The target is an MmcQ-like protein from Bacteroidota.

Target sequence: MDIGFFREYCLSKAGTSEETPFDANTLCFKVGGKIFAIIDIELFESVNLKCEPEYAVELREQYSAIVPGFHMNKKHWNTVTFNKGLSDRFVLELVDHSYNLVFQSLPKKVKGTISLS

Starting minibinder sequence: MSVKEKLKKALKKLKKQGADIEDYYDVIKRFVNESSPSQFKKLQQALEAVEDKRDRKFYLRMFKSLVEKRLAQ

All structures and binding effects described here are predicted by computation rather than measured in the laboratory.

What the Y25E mutant does to predicted binding, relative to the starting design as baseline, is reduce it. Binder Y25, on helix 2, lies against target F22 and hydrogen-bonds to the backbone of target P21. With glutamate there, no reliable bound structure emerges. A charged carboxylate is probably a poor replacement for a ring beside a phenylalanine.

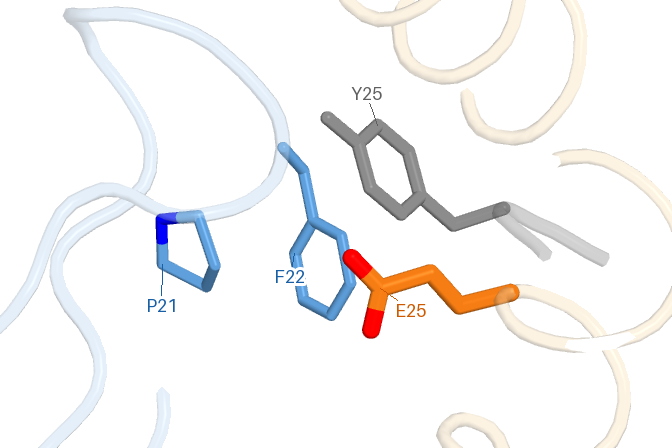
Y25E beside target P21 and F22, with the old side chain in gray, the new one in orange and target residues in blue. These views use one predicted model apiece and draw its polar contacts as dashes; the description keeps to bonds found in a majority of the models.

Once I21H+R54W is made, the predicted interaction is severely undermined. Binder I21, on helix 2, nestles among target F22, I38 and M72, while binder R54, on helix 4, rests on target F70. The mutant has no dependable placement. A polar histidine may suit those hydrophobic neighbors badly, but the bulky tryptophan could also be responsible.

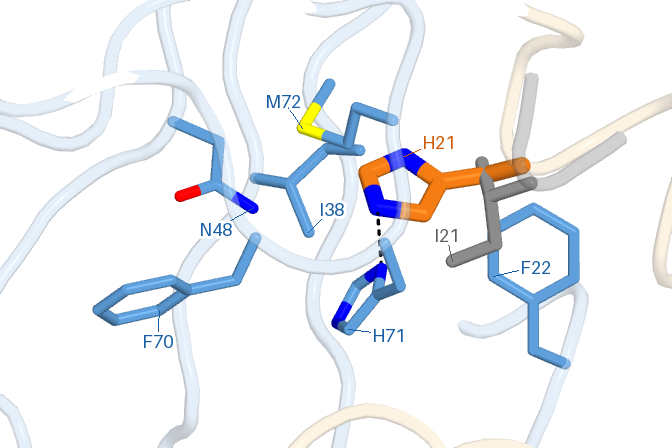
I21H with target F22, I38, F70, H71 and M72 nearby.

The E22Y change seems to hurt predicted binding. Despite its charge, binder E22 on helix 2 packs against target F22 and I35. Tyrosine leaves the binding mode uncertain, perhaps because a rigid ring cannot fit where the slender glutamate does.

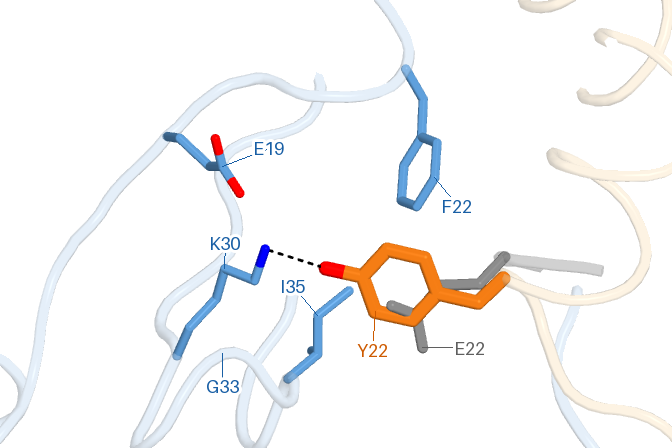
E22Y near target F22, K30 and I35.

The K57R mutant is predicted to engage the target about as strongly as the baseline does. Neither lysine nor arginine makes a lasting contact from this helix 4 position, and the charge is unchanged. The starting design remains the baseline.

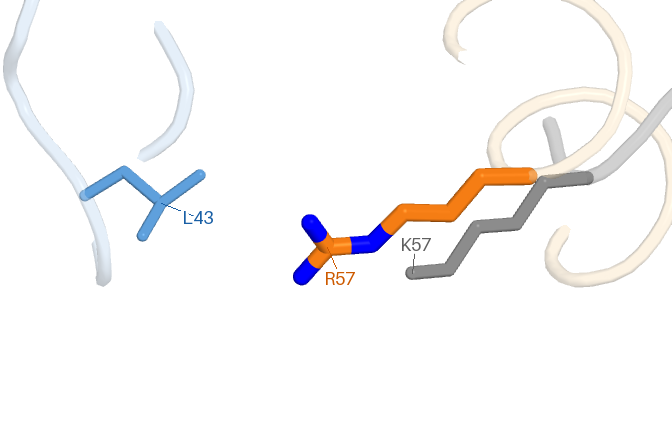
K57R near target L43.

Y25P+F58Y, applied to this binder, yields a much looser binder in the prediction. Binder Y25 loses its ring, and binder F58, which sits on helix 4 against target F22, T26 and H71, gains a hydroxyl. No convincing complex forms. Proline lacks a backbone NH and may distort helix 2, though its effect cannot be separated from that of F58Y.

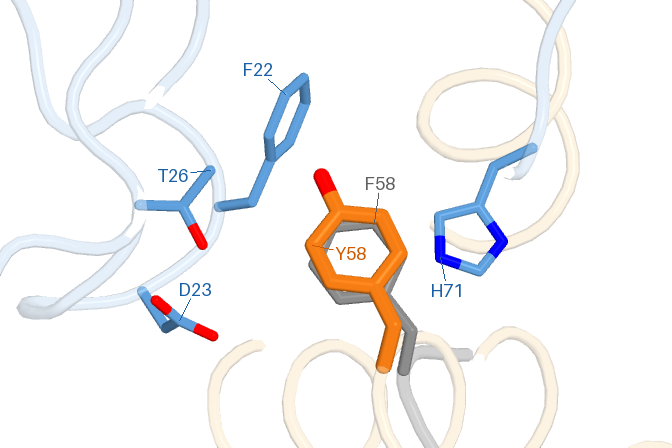
F58Y among target F22, D23, T26 and H71.

Consider R54Q. Relative to the baseline, predicted affinity is neither raised nor lowered. Glutamine rests on target F70 as arginine does, which suggests that this contact needs no positive charge. Next door, binder D55 trades its hydrogen bond to target H71 for a salt bridge with target K74. The mutation is not kept.

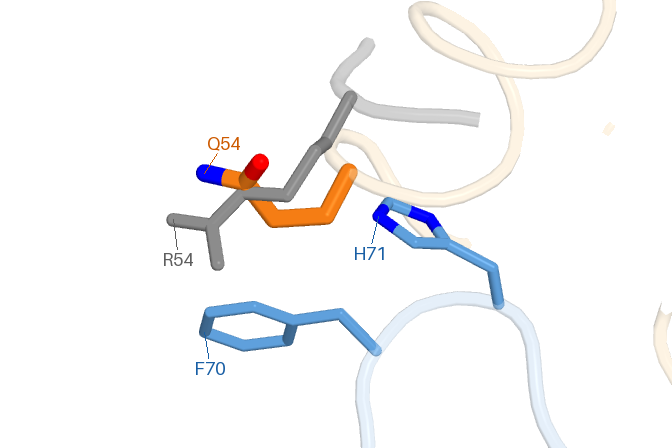
R54Q beside target F70 and H71.

What R54H+F58T does to predicted binding is improve it, and this mutant becomes the baseline. Binder H54 keeps the contact with target F70. The smaller binder T58 retains target H71 but gives up F22 and T26, and binder Y25 loses its hydrogen bond to target P21. These losses do not explain the gain. Removing a large ring may let the binder settle differently, but neither mutation can be credited alone.

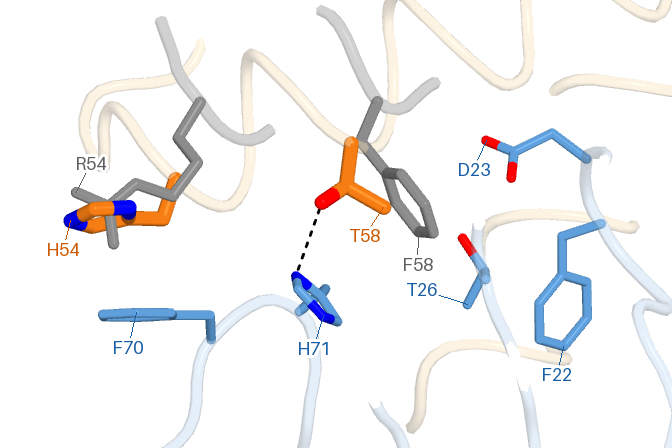
R54H+F58T with target F22, D23, T26, F70 and H71.

Once I21A is made, the modelled interaction is weakened. In the new baseline, binder I21 packs against target F22, H71 and M72 and shares a backbone hydrogen bond with H71. Alanine keeps only the F22 contact. Binder S65 now meets target D23, but binder R61 loses its salt bridge to that residue. Isoleucine's hydrophobic bulk likely helps seat the binder.

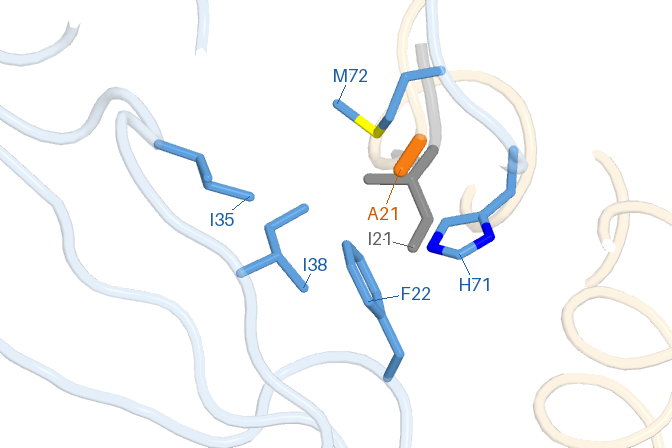
I21A among target F22, I35, I38, H71 and M72.

The E22I+M62F change seems to hurt computed affinity. Binder I22 touches target F22 and I35, just as glutamate does. On helix 4, binder F62 keeps methionine's contact with target F22 and also reaches target D23. Binder I21 adds packing with target I38, and binder Y24 with target H71. The extra contacts do not account for the decline, and either mutation could be the cause.

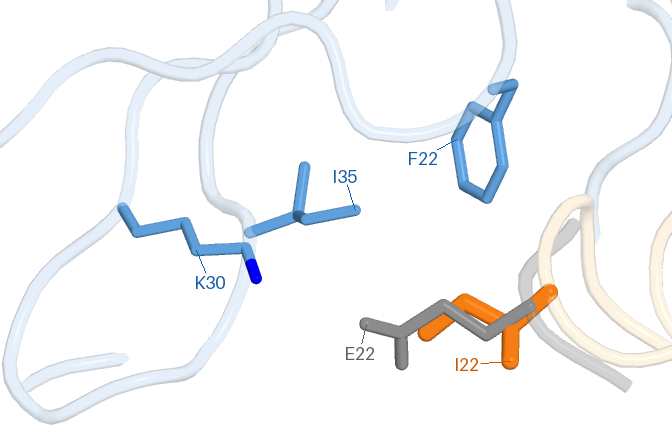
E22I near target F22, K30 and I35.

The Y25L mutant is predicted to engage the target far less strongly than the baseline does. Binder Y25 now contributes packing on target F22 without its earlier hydrogen bond, yet leucine in its place leaves no trustworthy bound arrangement. Since glutamate also fares poorly, the position appears to need tyrosine's size or flat aromatic face, beyond simple hydrophobicity.

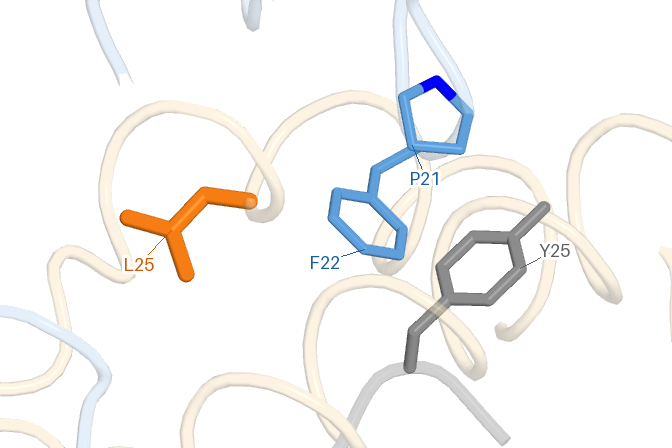
Y25L laid onto the earlier design's pose, beside target P21 and F22.

D55K yields a binder expected to hold the target more loosely. Binder D55, on helix 4, hydrogen-bonds to the backbone of target H71 and pairs with target K74. Lysine does neither and only grazes target F70 and H71, although binder R61 gains a hydrogen bond to target T26. The reversal plausibly costs a hydrogen-bond acceptor while bringing like charges together.

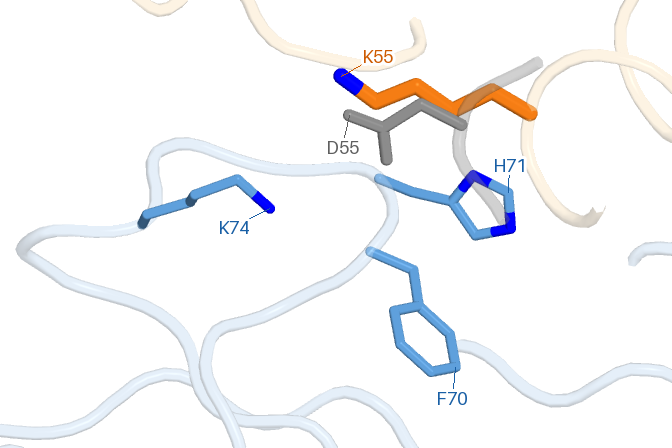
D55K near target F70, H71 and K74.

Consider A19K. Predicted affinity stays about level with the baseline. Binder A19, in the loop before helix 2, forms a backbone hydrogen bond with target N73, whereas lysine merely brushes target M72 and N73. That bond seems dispensable here, but lysine offers no advantage and is not kept.

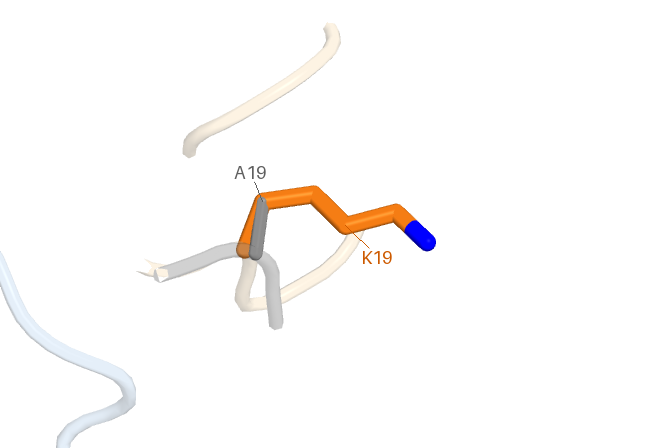
A19K, with no target residue close enough to be drawn.

What the D55Y mutant does to predicted binding is reduce it. Tyrosine packs against target F70 and H71, preserves the hydrogen bond to the H71 backbone, and hydrogen-bonds to target K74 in place of the salt bridge. Binder R61 again reaches target T26. The site looks well engaged, so the decline suggests that aspartate's charge or compact shape matters more than added packing.

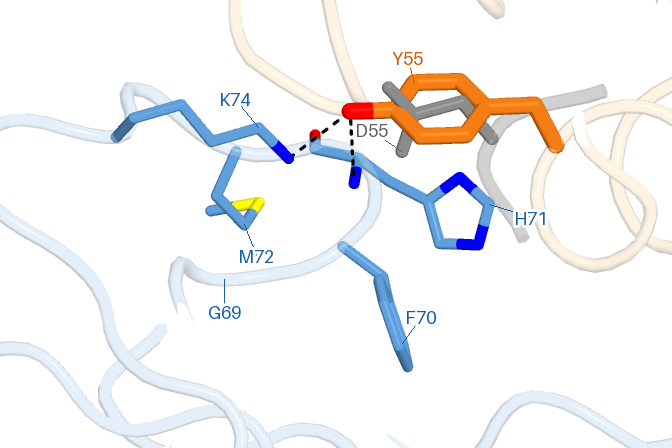
D55Y beside target F70, H71, M72 and K74.

Once D55S+T58P is made, the computed interaction is undermined. Binder S55 loses aspartate's bonds to target H71 and K74, and hardly reaches H71 at all. Binder P58 replaces threonine's packing on H71 with glancing contacts to target D23, T26 and H71. Both the missing carboxylate and a proline within helix 4 are plausible causes.

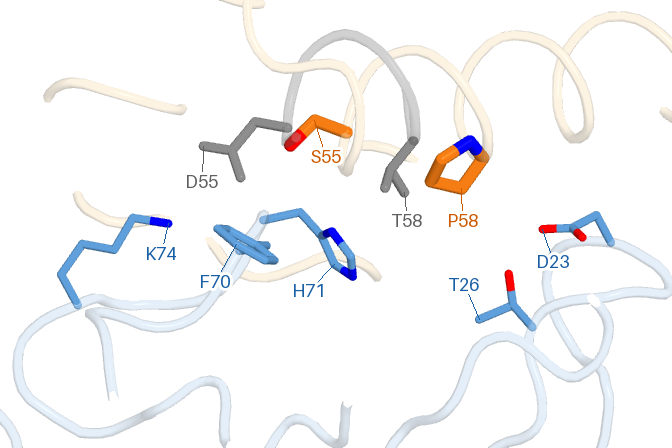
D55S+T58P with target D23, T26, F70, H71 and K74.

The K57R change, now made on the R54H+F58T baseline, seems to help predicted binding greatly and is carried forward. Binder K57 only skims target L43. Arginine packs against it and forms salt bridges with target D40 and E42, while binder Y24 gains contact with target H71. The broad guanidinium group is well suited to neighboring carboxylates. The same mutation is neutral in the starting design, so the changes at binder positions 54 and 58 presumably bring this acidic patch within reach.

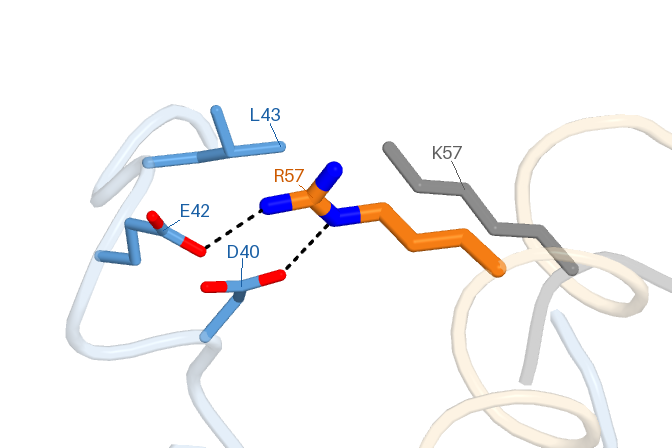
K57R beside target D40, E42 and L43.

The D20N mutant is predicted to engage the target more strongly than the baseline does, and it takes over as baseline. In the binder's loop, asparagine packs against target M72 and hydrogen-bonds to the backbone of target N73, just as aspartate does. The contacts therefore do not explain the gain. One possibility is that a neutral amide is easier than a carboxylate to shield from water beside methionine.

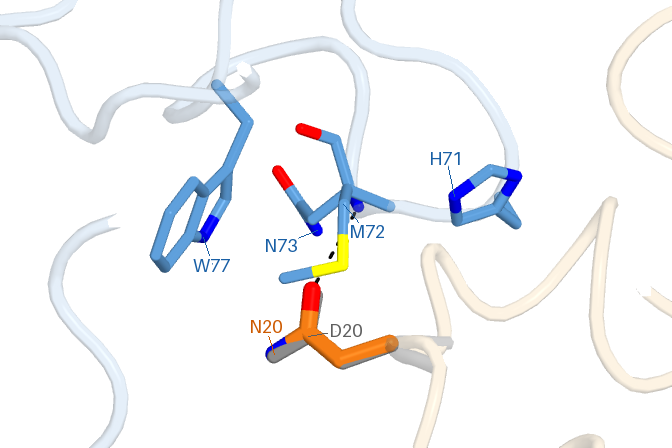
D20N near target H71, M72, N73 and W77.

A19R+R57L yields a looser binder in the model. Binder R19 gives up the backbone hydrogen bond to target N73 and sits at the fringe of target H71, M72 and N73. Binder L57 cannot pair with target D40 or E42 and scarcely meets L43. Binder D55 also loses a hydrogen bond to target H71, and binder R61 its bonds to target D23 and T26. Since A19K is tolerated, R57L is the likelier cause, though it is not tested alone.

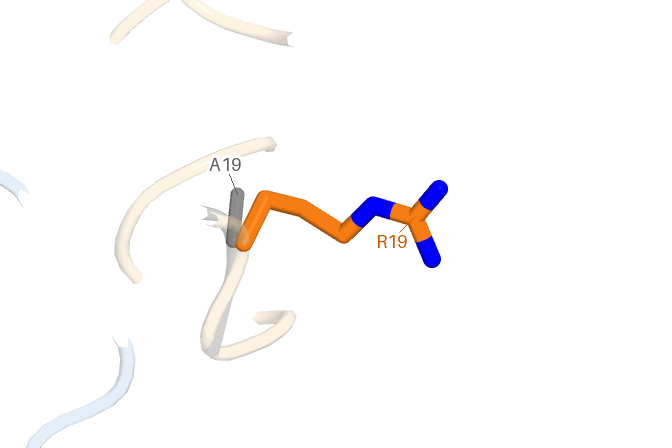
A19R, with no target residue within drawing range.

Consider D55A. Relative to the baseline, predicted affinity is sharply lowered. Binder D55 now packs against target H71 and hydrogen-bonds to its backbone and side chain, and alanine's methyl group leaves only a faint contact. Binder T58 picks up a hydrogen bond to H71, evidently too little to compensate, while binder R61 loses contact with target N25. Aspartate appears to act as a polar anchor.

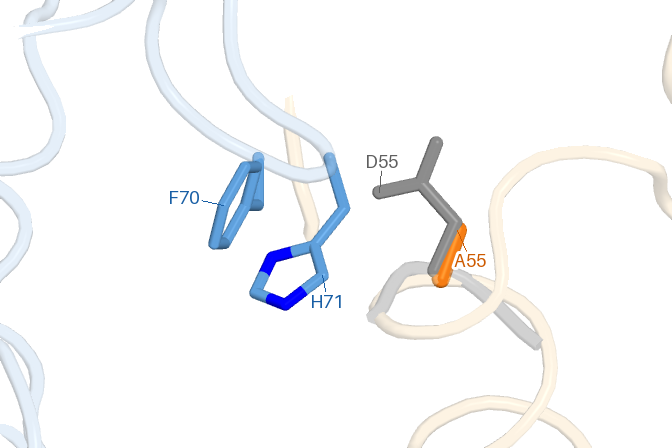
D55A beside target F70 and H71.

What T58Q does to predicted binding is essentially nothing. Glutamine keeps threonine's packing on target H71 and adds hydrogen bonds to target D23 and T26. These may only repay the cost of stripping water from polar groups and ordering a longer side chain. Threonine stays.

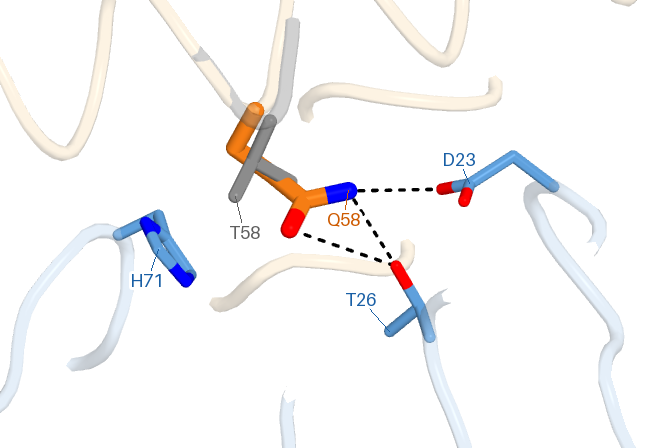
T58Q among target D23, T26 and H71.

The best design overall carries D20N+R54H+K57R+F58T. It is predicted to bind far better than the starting design, with a confidently modelled interface.

Final sequence: MSVKEKLKKALKKLKKQGANIEDYYDVIKRFVNESSPSQFKKLQQALEAVEDKHDRRTYLRMFKSLVEKRLAQ

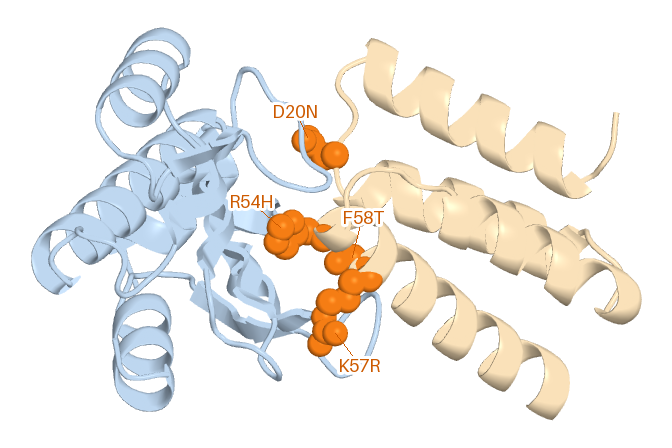
The final complex, with the target in pale blue, the binder in pale orange and side chains that differ from the start as orange spheres.

Around target F22, the predictions favor close packing by binder I21, E22, Y25 and M62. Position 21 prefers a substantial hydrophobic side chain, and position 25 keeps its tyrosine against every replacement tried. Along target H71, M72 and N73, they favor a neutral amide at binder position 20 and the compact carboxylate of binder D55 bonded to H71. Histidine at binder position 54 and threonine at 58 are favored as a pair, with glutamine an equal alternative at 58. In that setting, the target's acidic residues call for arginine: binder R57 pairs with target D40 and E42, and binder R61 reaches these and target D23.

The predictions argue against shrinking binder I21, putting tyrosine at binder position 22, or replacing binder Y25 or D55. They also disfavor the combinations that remove binder R57 or put proline into a contact helix. Extra packing or hydrogen bonds alone do not reliably raise predicted affinity for this target.